Scientist: The surface this nanobody covers is a mostly helical patch on large ribosomal subunit protein uL13 from Thermoprotei. Both chains are numbered sequentially, without an antibody numbering scheme.

The target is: MSQADVVIIDATNQILGRMCSKVVNLLKEGKKVYIVNAEKAVISGPKARVVEGYKLLFTVGTLFNPYKQGIRRPRSPINIVKRTIRGMLPKTPKGLRMLKNVKVYIGVPKELEGKQTLRFEDADVKRLKGKYITVEELAKEMGWNAYVKPAK

The starting binder is: EVQLVESGGGLVQPGGSLRLSCAASGRISSNGAMGWYRQAPGKGRELVAGINVRNGNTGYADSVKGRFTISRDNAKNTLYLQMNSLRPEDTAVYYCAFLEVRLEGGDIILPMYWGQGTLVTVSS

The two are predicted to dock like this:
């Protein structure tokens, strides 16, 4: 791929839904997207409401495993971001192929250190007028342990 | 606006059963989920069971799995929780909830609507 086909997104202080919507647009353009600092993205709303809502949402199943029931294993920041993107992509084989073109990381992996990153101005946390929490905080409330290696 | 009213709580002995009901008024969006939460005295509110409004998929907390069953009657717009083999640790105020999944200007907005709660006491 040429340099123009690869985009590295710094999720720090980016509003999760807005950032993921823009990532979906990049994927539809045929780009490969790396998202770093995924745990530092933010979700609008008071902590208790956001946590309660996400717990219910993830408990009732996933698009990938509709037959798996019960409270699932704690969700990592990687899984939270990828599932948000998955929910915005077409539910077709083409959409699933686009999802393979996104890689999500906690922190910045060694191979991406020092590389130029992109941020979306209209997804910046400054655009929020109310309370918010980080994706890391949500994941921890859902039982994620930061020292446990995330699932693929 | 969605309004939720729980009923069916009460005092029951360990090993007994109760059926909670939640009557919903207003429009229940198909893009969402309903669930039962509970809050014991001095503790945080915890999810007990949920059901996806669109596809009917269900999920349960490990502490109640195999004992509780969530179901929904679409014609009556009513959510149920069948609670069997009740234990003293199930004592709590049980709340019905509706979660709407809404996308506004790219933001994921998860408005939640709550009932007022119904008390379940499991004691001999």
């Amino acid at each position: 791929m040429s340099q123009a086909d690869v985009v590295i997104i710094d999720a720090t202080n980016q509003i999760l839904g807005r950032m993921c919507s823009k990532v979906v647009n990049l994927l539809k353009e045929g780009k490969k997207v790396y998202i770093v600092n995924a745990e530092k993205a933010v979700i609008s709303g008071p902590k208790a409401r956001v946590v309660e809502g996400y717990k219910l949402l993830f408990t009732v199943g996933t698009l990938f495993n509709p037959y798996k029931q019960g409270i699932r294993r704690p969700r990592s920041p990687i899984n939270i971001v990828k599932r948000t993107i998955r929910g915005m992509l077409p539910k077709t084989p083409k959409g699933l192929r686009m999802l393979k073109n996104v890689k999500v990381y906690i922190g910045v992996p060694k191979e991406l250190e020092g590389k130029q990153t992109l941020r979306f101005e209209d997804a910046d946390v400054k655009r929020l007028k109310g309370k918010y929490i980080t994706v890391e905080e949500l994941a921890k409330e859902m039982g994620w342990n930061a020292y446990v290696k995330p699932a693929k | 606006e969605v309004q939720l009213v729980e009923s069916g709580g009460g005092l029951v002995q360990p090993g007994g059963s109760l059926r909670l009901s939640c009557a919903a008024s207003g429009r229940i969006s198909s893009n969402g989920a309903m669930g039962w939460y509970r809050q014991a005295p001095g503790k945080g509110r915890e999810l007990v069971a949920g059901i996806n409004v669109r596809n009917g998929n269900t999920g349960y907390a490990d502490s109640v799995k195999g004992r509780f069953t969530i179901s929904r009657d679409n014609a009556k717009n009513t959510l149920y929780l069948q609670m069997n083999s009740l234990r003293p640790e199930d004592t709590a105020v049980y709340y019905c909830a509706f979660l709407e999944v809404r996308l506004e200007g790219g933001d994921i907005i998860l408005p939640m609507y709550w009932g007022q709660g119904t008390l379940v006491t499991v004691s001999s």

Colleague: Every structure here is a computed prediction, and each outcome is judged from the modelled interface rather than measured.

Scientist: Binder G35, in CDR1, only grazes target L56. What does G35N do?

Colleague: It is predicted to impair binding severely. The mutant has no reliable placement on the target, so I can only infer that a side chain crowds this spot.

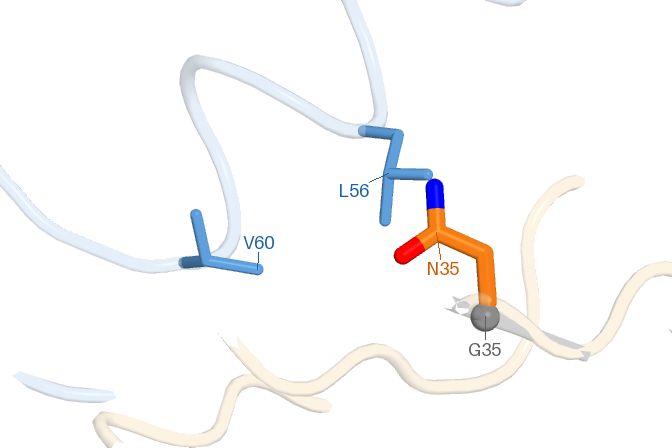
G35N overlaid on the parent's pose near target L56 and V60, with the old residue gray, the new orange and the target blue. In every panel, a dashed line is a polar contact in that particular model; the text follows the consensus of the predictions, so the two can differ.

Scientist: And G35Q, at that same glycine?

Colleague: It also comes out far behind, with no dependable pose. Both amides may need more room than this position offers, and glycine stays.

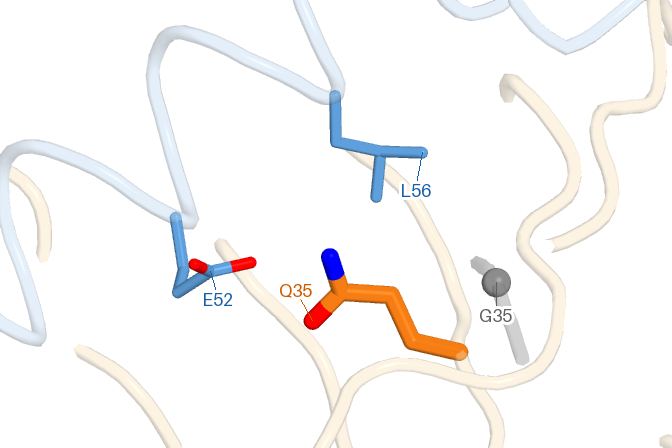
G35Q with target E52 and L56.

Scientist: In CDR3, binder G105 brushes target R18. What about G105S?

Colleague: Predicted binding is essentially unchanged. Serine makes the same faint contact, apparently adding little, and isn't kept.

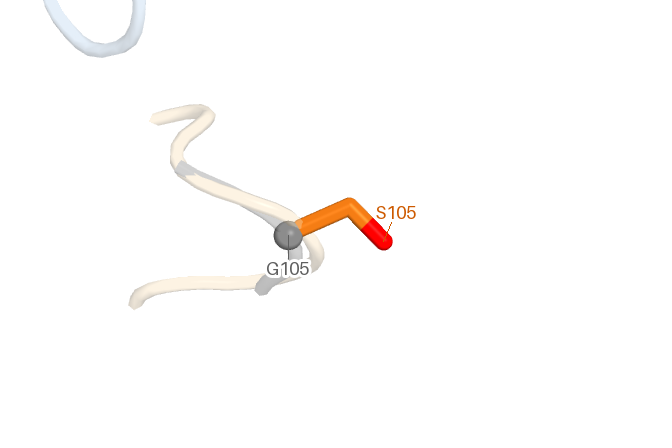
G105S, with no target residue close enough to draw.

Scientist: Binder L110, also in CDR3, rests against target Y54. How does L110M fare?

Colleague: It comes out level in the prediction. Methionine lies against Y54 too, suggesting either nonpolar chain serves. Leucine remains.

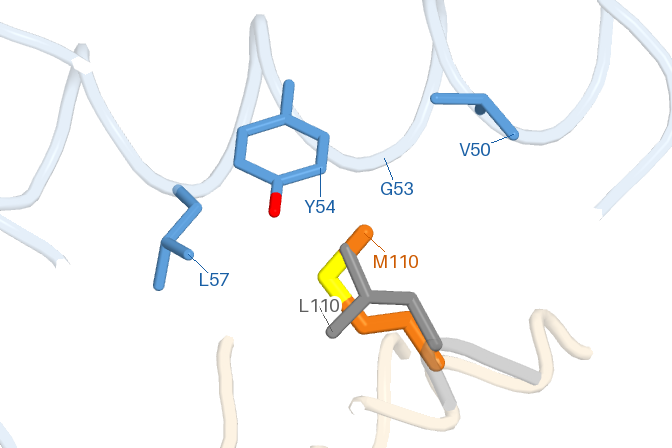
L110M with target V50, G53, Y54 and L57.

Scientist: Nearby, binder M112 leans on target E52. What happens with M112F?

Colleague: Predicted affinity increases, and this mutant becomes the parent sequence. Phenylalanine touches target E52, G53 and L56, while binder L110 also reaches G53. Binder Y37 shifts its hydrogen bond from E52's backbone to its side chain. The flat ring probably suits the helix surface that a glycine leaves open.

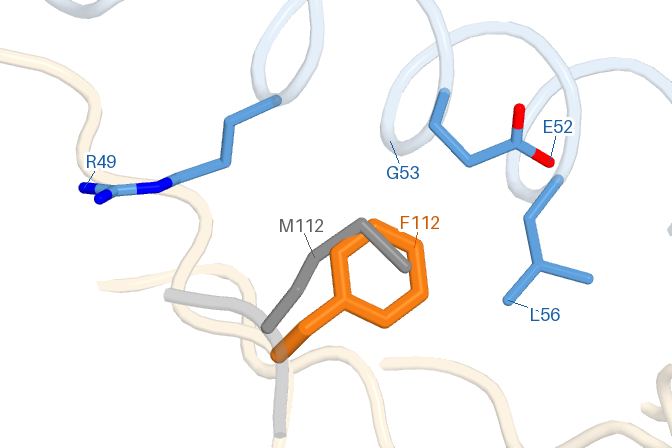
M112F with target R49, E52, G53 and L56.

Scientist: Binder D107, in CDR3, forms a salt bridge with target R18. What does D107V do?

Colleague: It is predicted to improve binding and joins the parent sequence. Valine gives up the bridge but nestles against target I15, R18 and L128, and binder G105's backbone gains a hydrogen bond to R18. Nonpolar packing plus that bond may outweigh a charge pair that competes with water.

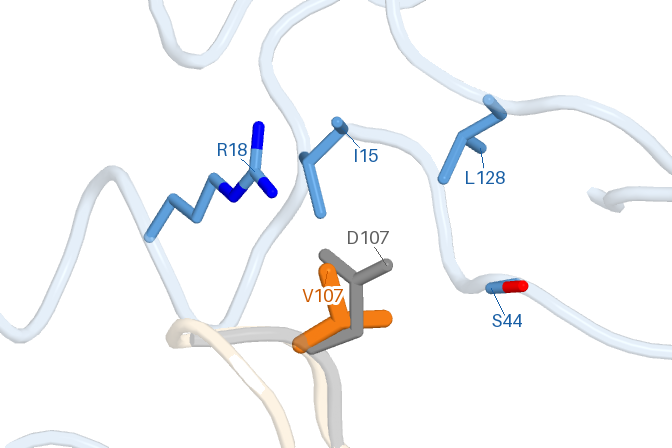
D107V with target I15, R18, S44 and L128.

Scientist: Binder P111, in the same loop, has no consistent target contact. And P111D?

Colleague: That mutant comes out ahead in the prediction and is carried forward. Aspartate forms a salt bridge with target R49, and binder L110 gains contact with target V50. The likely benefit is a complementary charge at a previously idle position, though removing proline may also let the loop adjust.

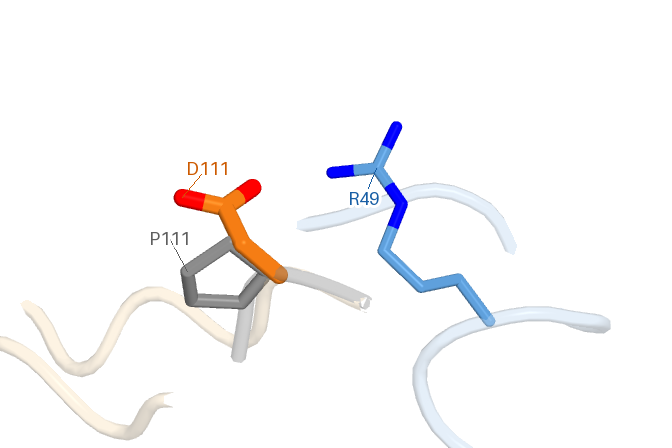
P111D with target R49.

Scientist: Binder L99, early in CDR3, sits against target G53, L56 and L57. What about L99F?

Colleague: Predicted affinity decreases sharply. Phenylalanine retains G53 and L57 but loses L56. Its larger, rigid ring probably fits this part of the helix less well than branched leucine, which stays.

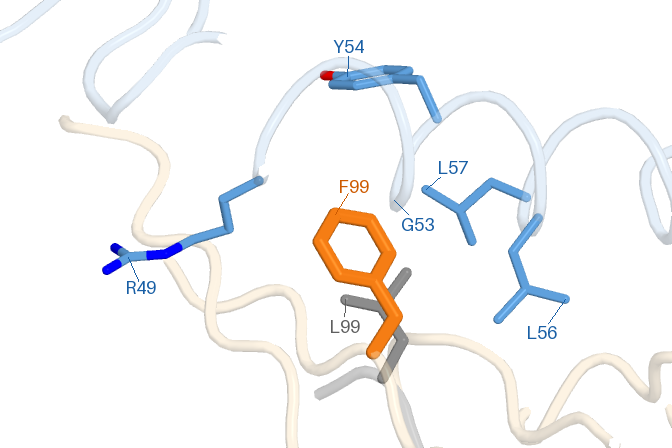
L99F with target R49, G53, Y54, L56 and L57.

Scientist: Binder G59, in CDR2, lightly touches target T59 and V60. How does G59E compare?

Colleague: It comes out behind in the prediction and is dropped. Glutamate meets target T59, and binder F112 touches target L56, but binder Y37 loses its hydrogen bond and packing with target E52. Binder R54 also approaches target K91, another positive charge. Accommodating glutamate may shift the binder unfavorably.

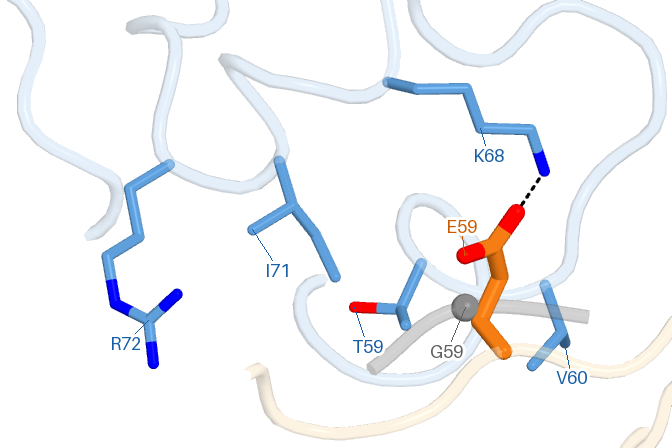
G59E with target T59, V60, K68, I71 and R72.

Scientist: Back at binder L99, against target G53, L56 and L57, what does L99H do?

Colleague: It is predicted to impair binding greatly, so leucine is retained. No trustworthy pose emerges to explain why. Histidine is polar, but nonpolar phenylalanine also fares badly, so shape probably matters here as well.

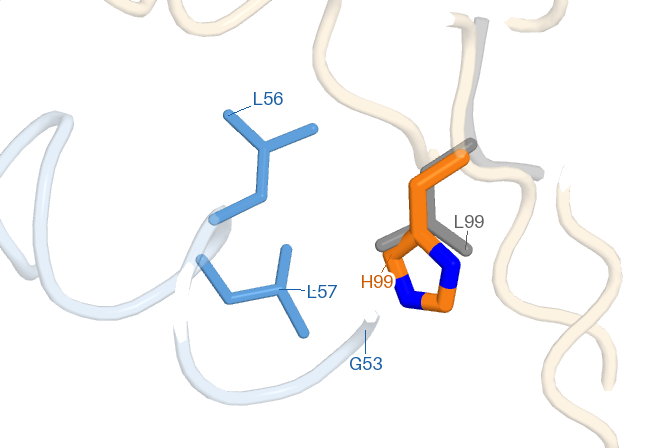
L99H with target G53, L56 and L57.

Scientist: Binder N55, in CDR2, just reaches target V60. What about N55D?

Colleague: Predicted affinity hardly moves, and the parent sequence stands. Aspartate has no persistent target contact, suggesting the original touch contributes little.

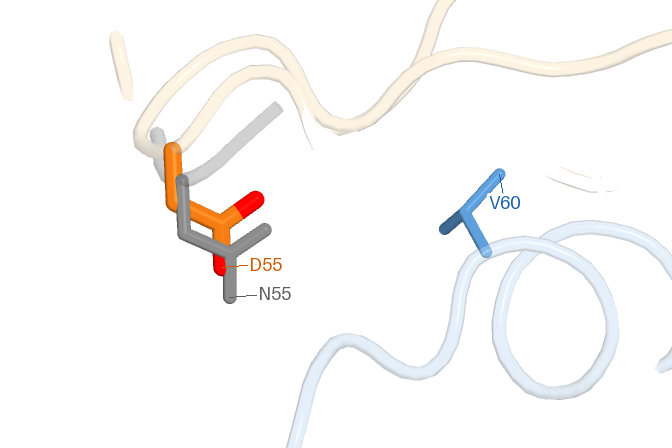
N55D with target V60.

Scientist: Binder F112 now covers target E52 and G53. What happens with F112Y?

Colleague: Predicted affinity decreases, so phenylalanine stays. Tyrosine keeps both contacts and hydrogen-bonds to E52's backbone, but binder Y37 loses its bond to E52. The added hydroxyl seems to disturb a more favorable arrangement.

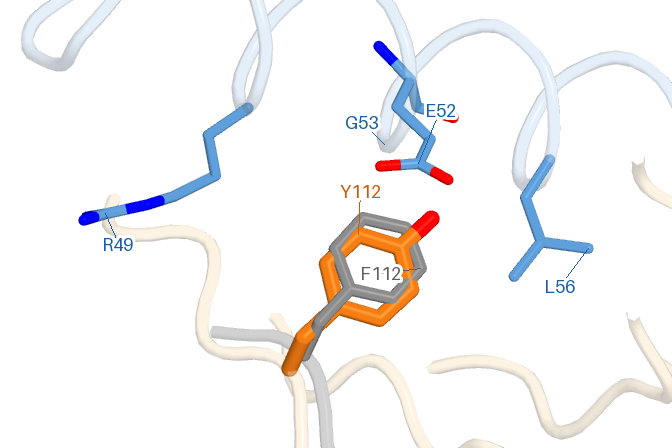
F112Y with target R49, E52, G53 and L56.

Scientist: Binder T58, in CDR2, skims target T59. And T58I?

Colleague: The prediction is roughly a tie, and threonine remains. Isoleucine makes equally little contact, probably too little for its nonpolar surface to count.

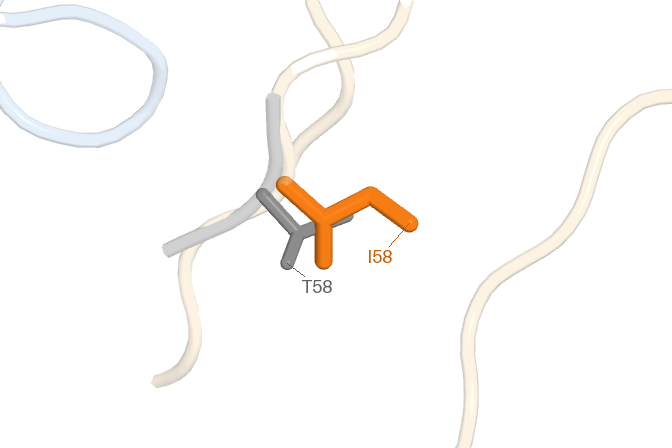
T58I, with no target residue near enough to show.

Scientist: Binder L110 now touches target V50, G53 and Y54. What does L110M do in this parent sequence?

Colleague: Predicted binding again holds steady, and the mutation isn't adopted. Methionine keeps G53 and Y54 without V50, which suggests the V50 contact is not decisive.

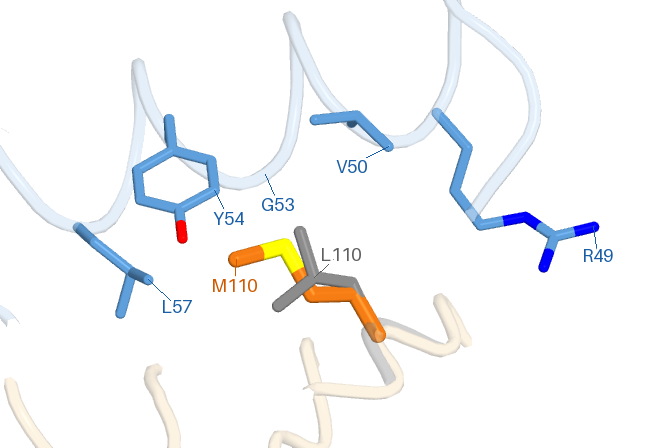
L110M with target R49, V50, G53, Y54 and L57.

Scientist: And F112M, returning the binder's ring over target E52 and G53 to methionine?

Colleague: The reversal is predicted to impair binding and is set aside. Methionine rests on target R49 instead. Target E52 regains a salt bridge with binder R45 and packing with binder W114, while binder Y37's hydrogen bond returns to E52's backbone. These apparently cannot make up for the ring's fit and Y37's side-chain bond.

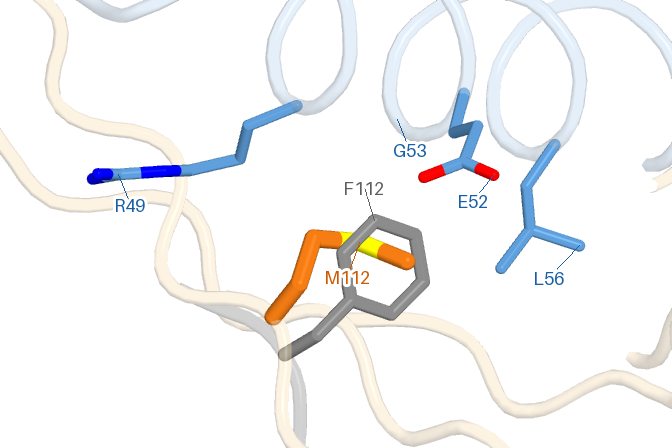
F112M with target R49, E52, G53 and L56.

Scientist: Which design is best overall?

Colleague: The one carrying M112F, D107V and P111D, all in CDR3. It comes out far ahead of the start in the prediction, with a confidently modelled interface.

Its sequence is: EVQLVESGGGLVQPGGSLRLSCAASGRISSNGAMGWYRQAPGKGRELVAGINVRNGNTGYADSVKGRFTISRDNAKNTLYLQMNSLRPEDTAVYYCAFLEVRLEGGVIILDFYWGQGTLVTVSS

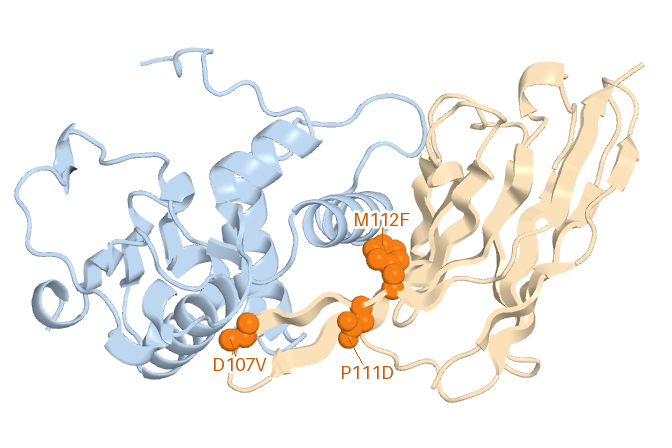
The final complex, with the target pale blue, the binder pale orange and the side chains from D107V, P111D and M112F as orange spheres.

Scientist: So what does this target want from a binder?

Colleague: The predictions favor closely fitted nonpolar side chains along its helix. That means leucine at binder 99 against target G53, L56 and L57, leucine or methionine at binder 110 against target Y54, and phenylalanine at binder 112 over target E52 and G53. They also favor valine at binder 107, beside target I15, R18 and L128.

The preferred polar contacts pair binder D111 with target R49, binder Y37 with target E52's side chain, and the backbone of binder G105 and G106 with target R18. Charge pairing thus depends on location: an aspartate suits R49, while packing and backbone bonds suit R18.

The predictions argue against amide side chains at binder 35, rings at 99, glutamate at 59, and tyrosine or methionine at 112. They favor keeping binder G35 and G59, whose small size may matter even though they hardly touch the target.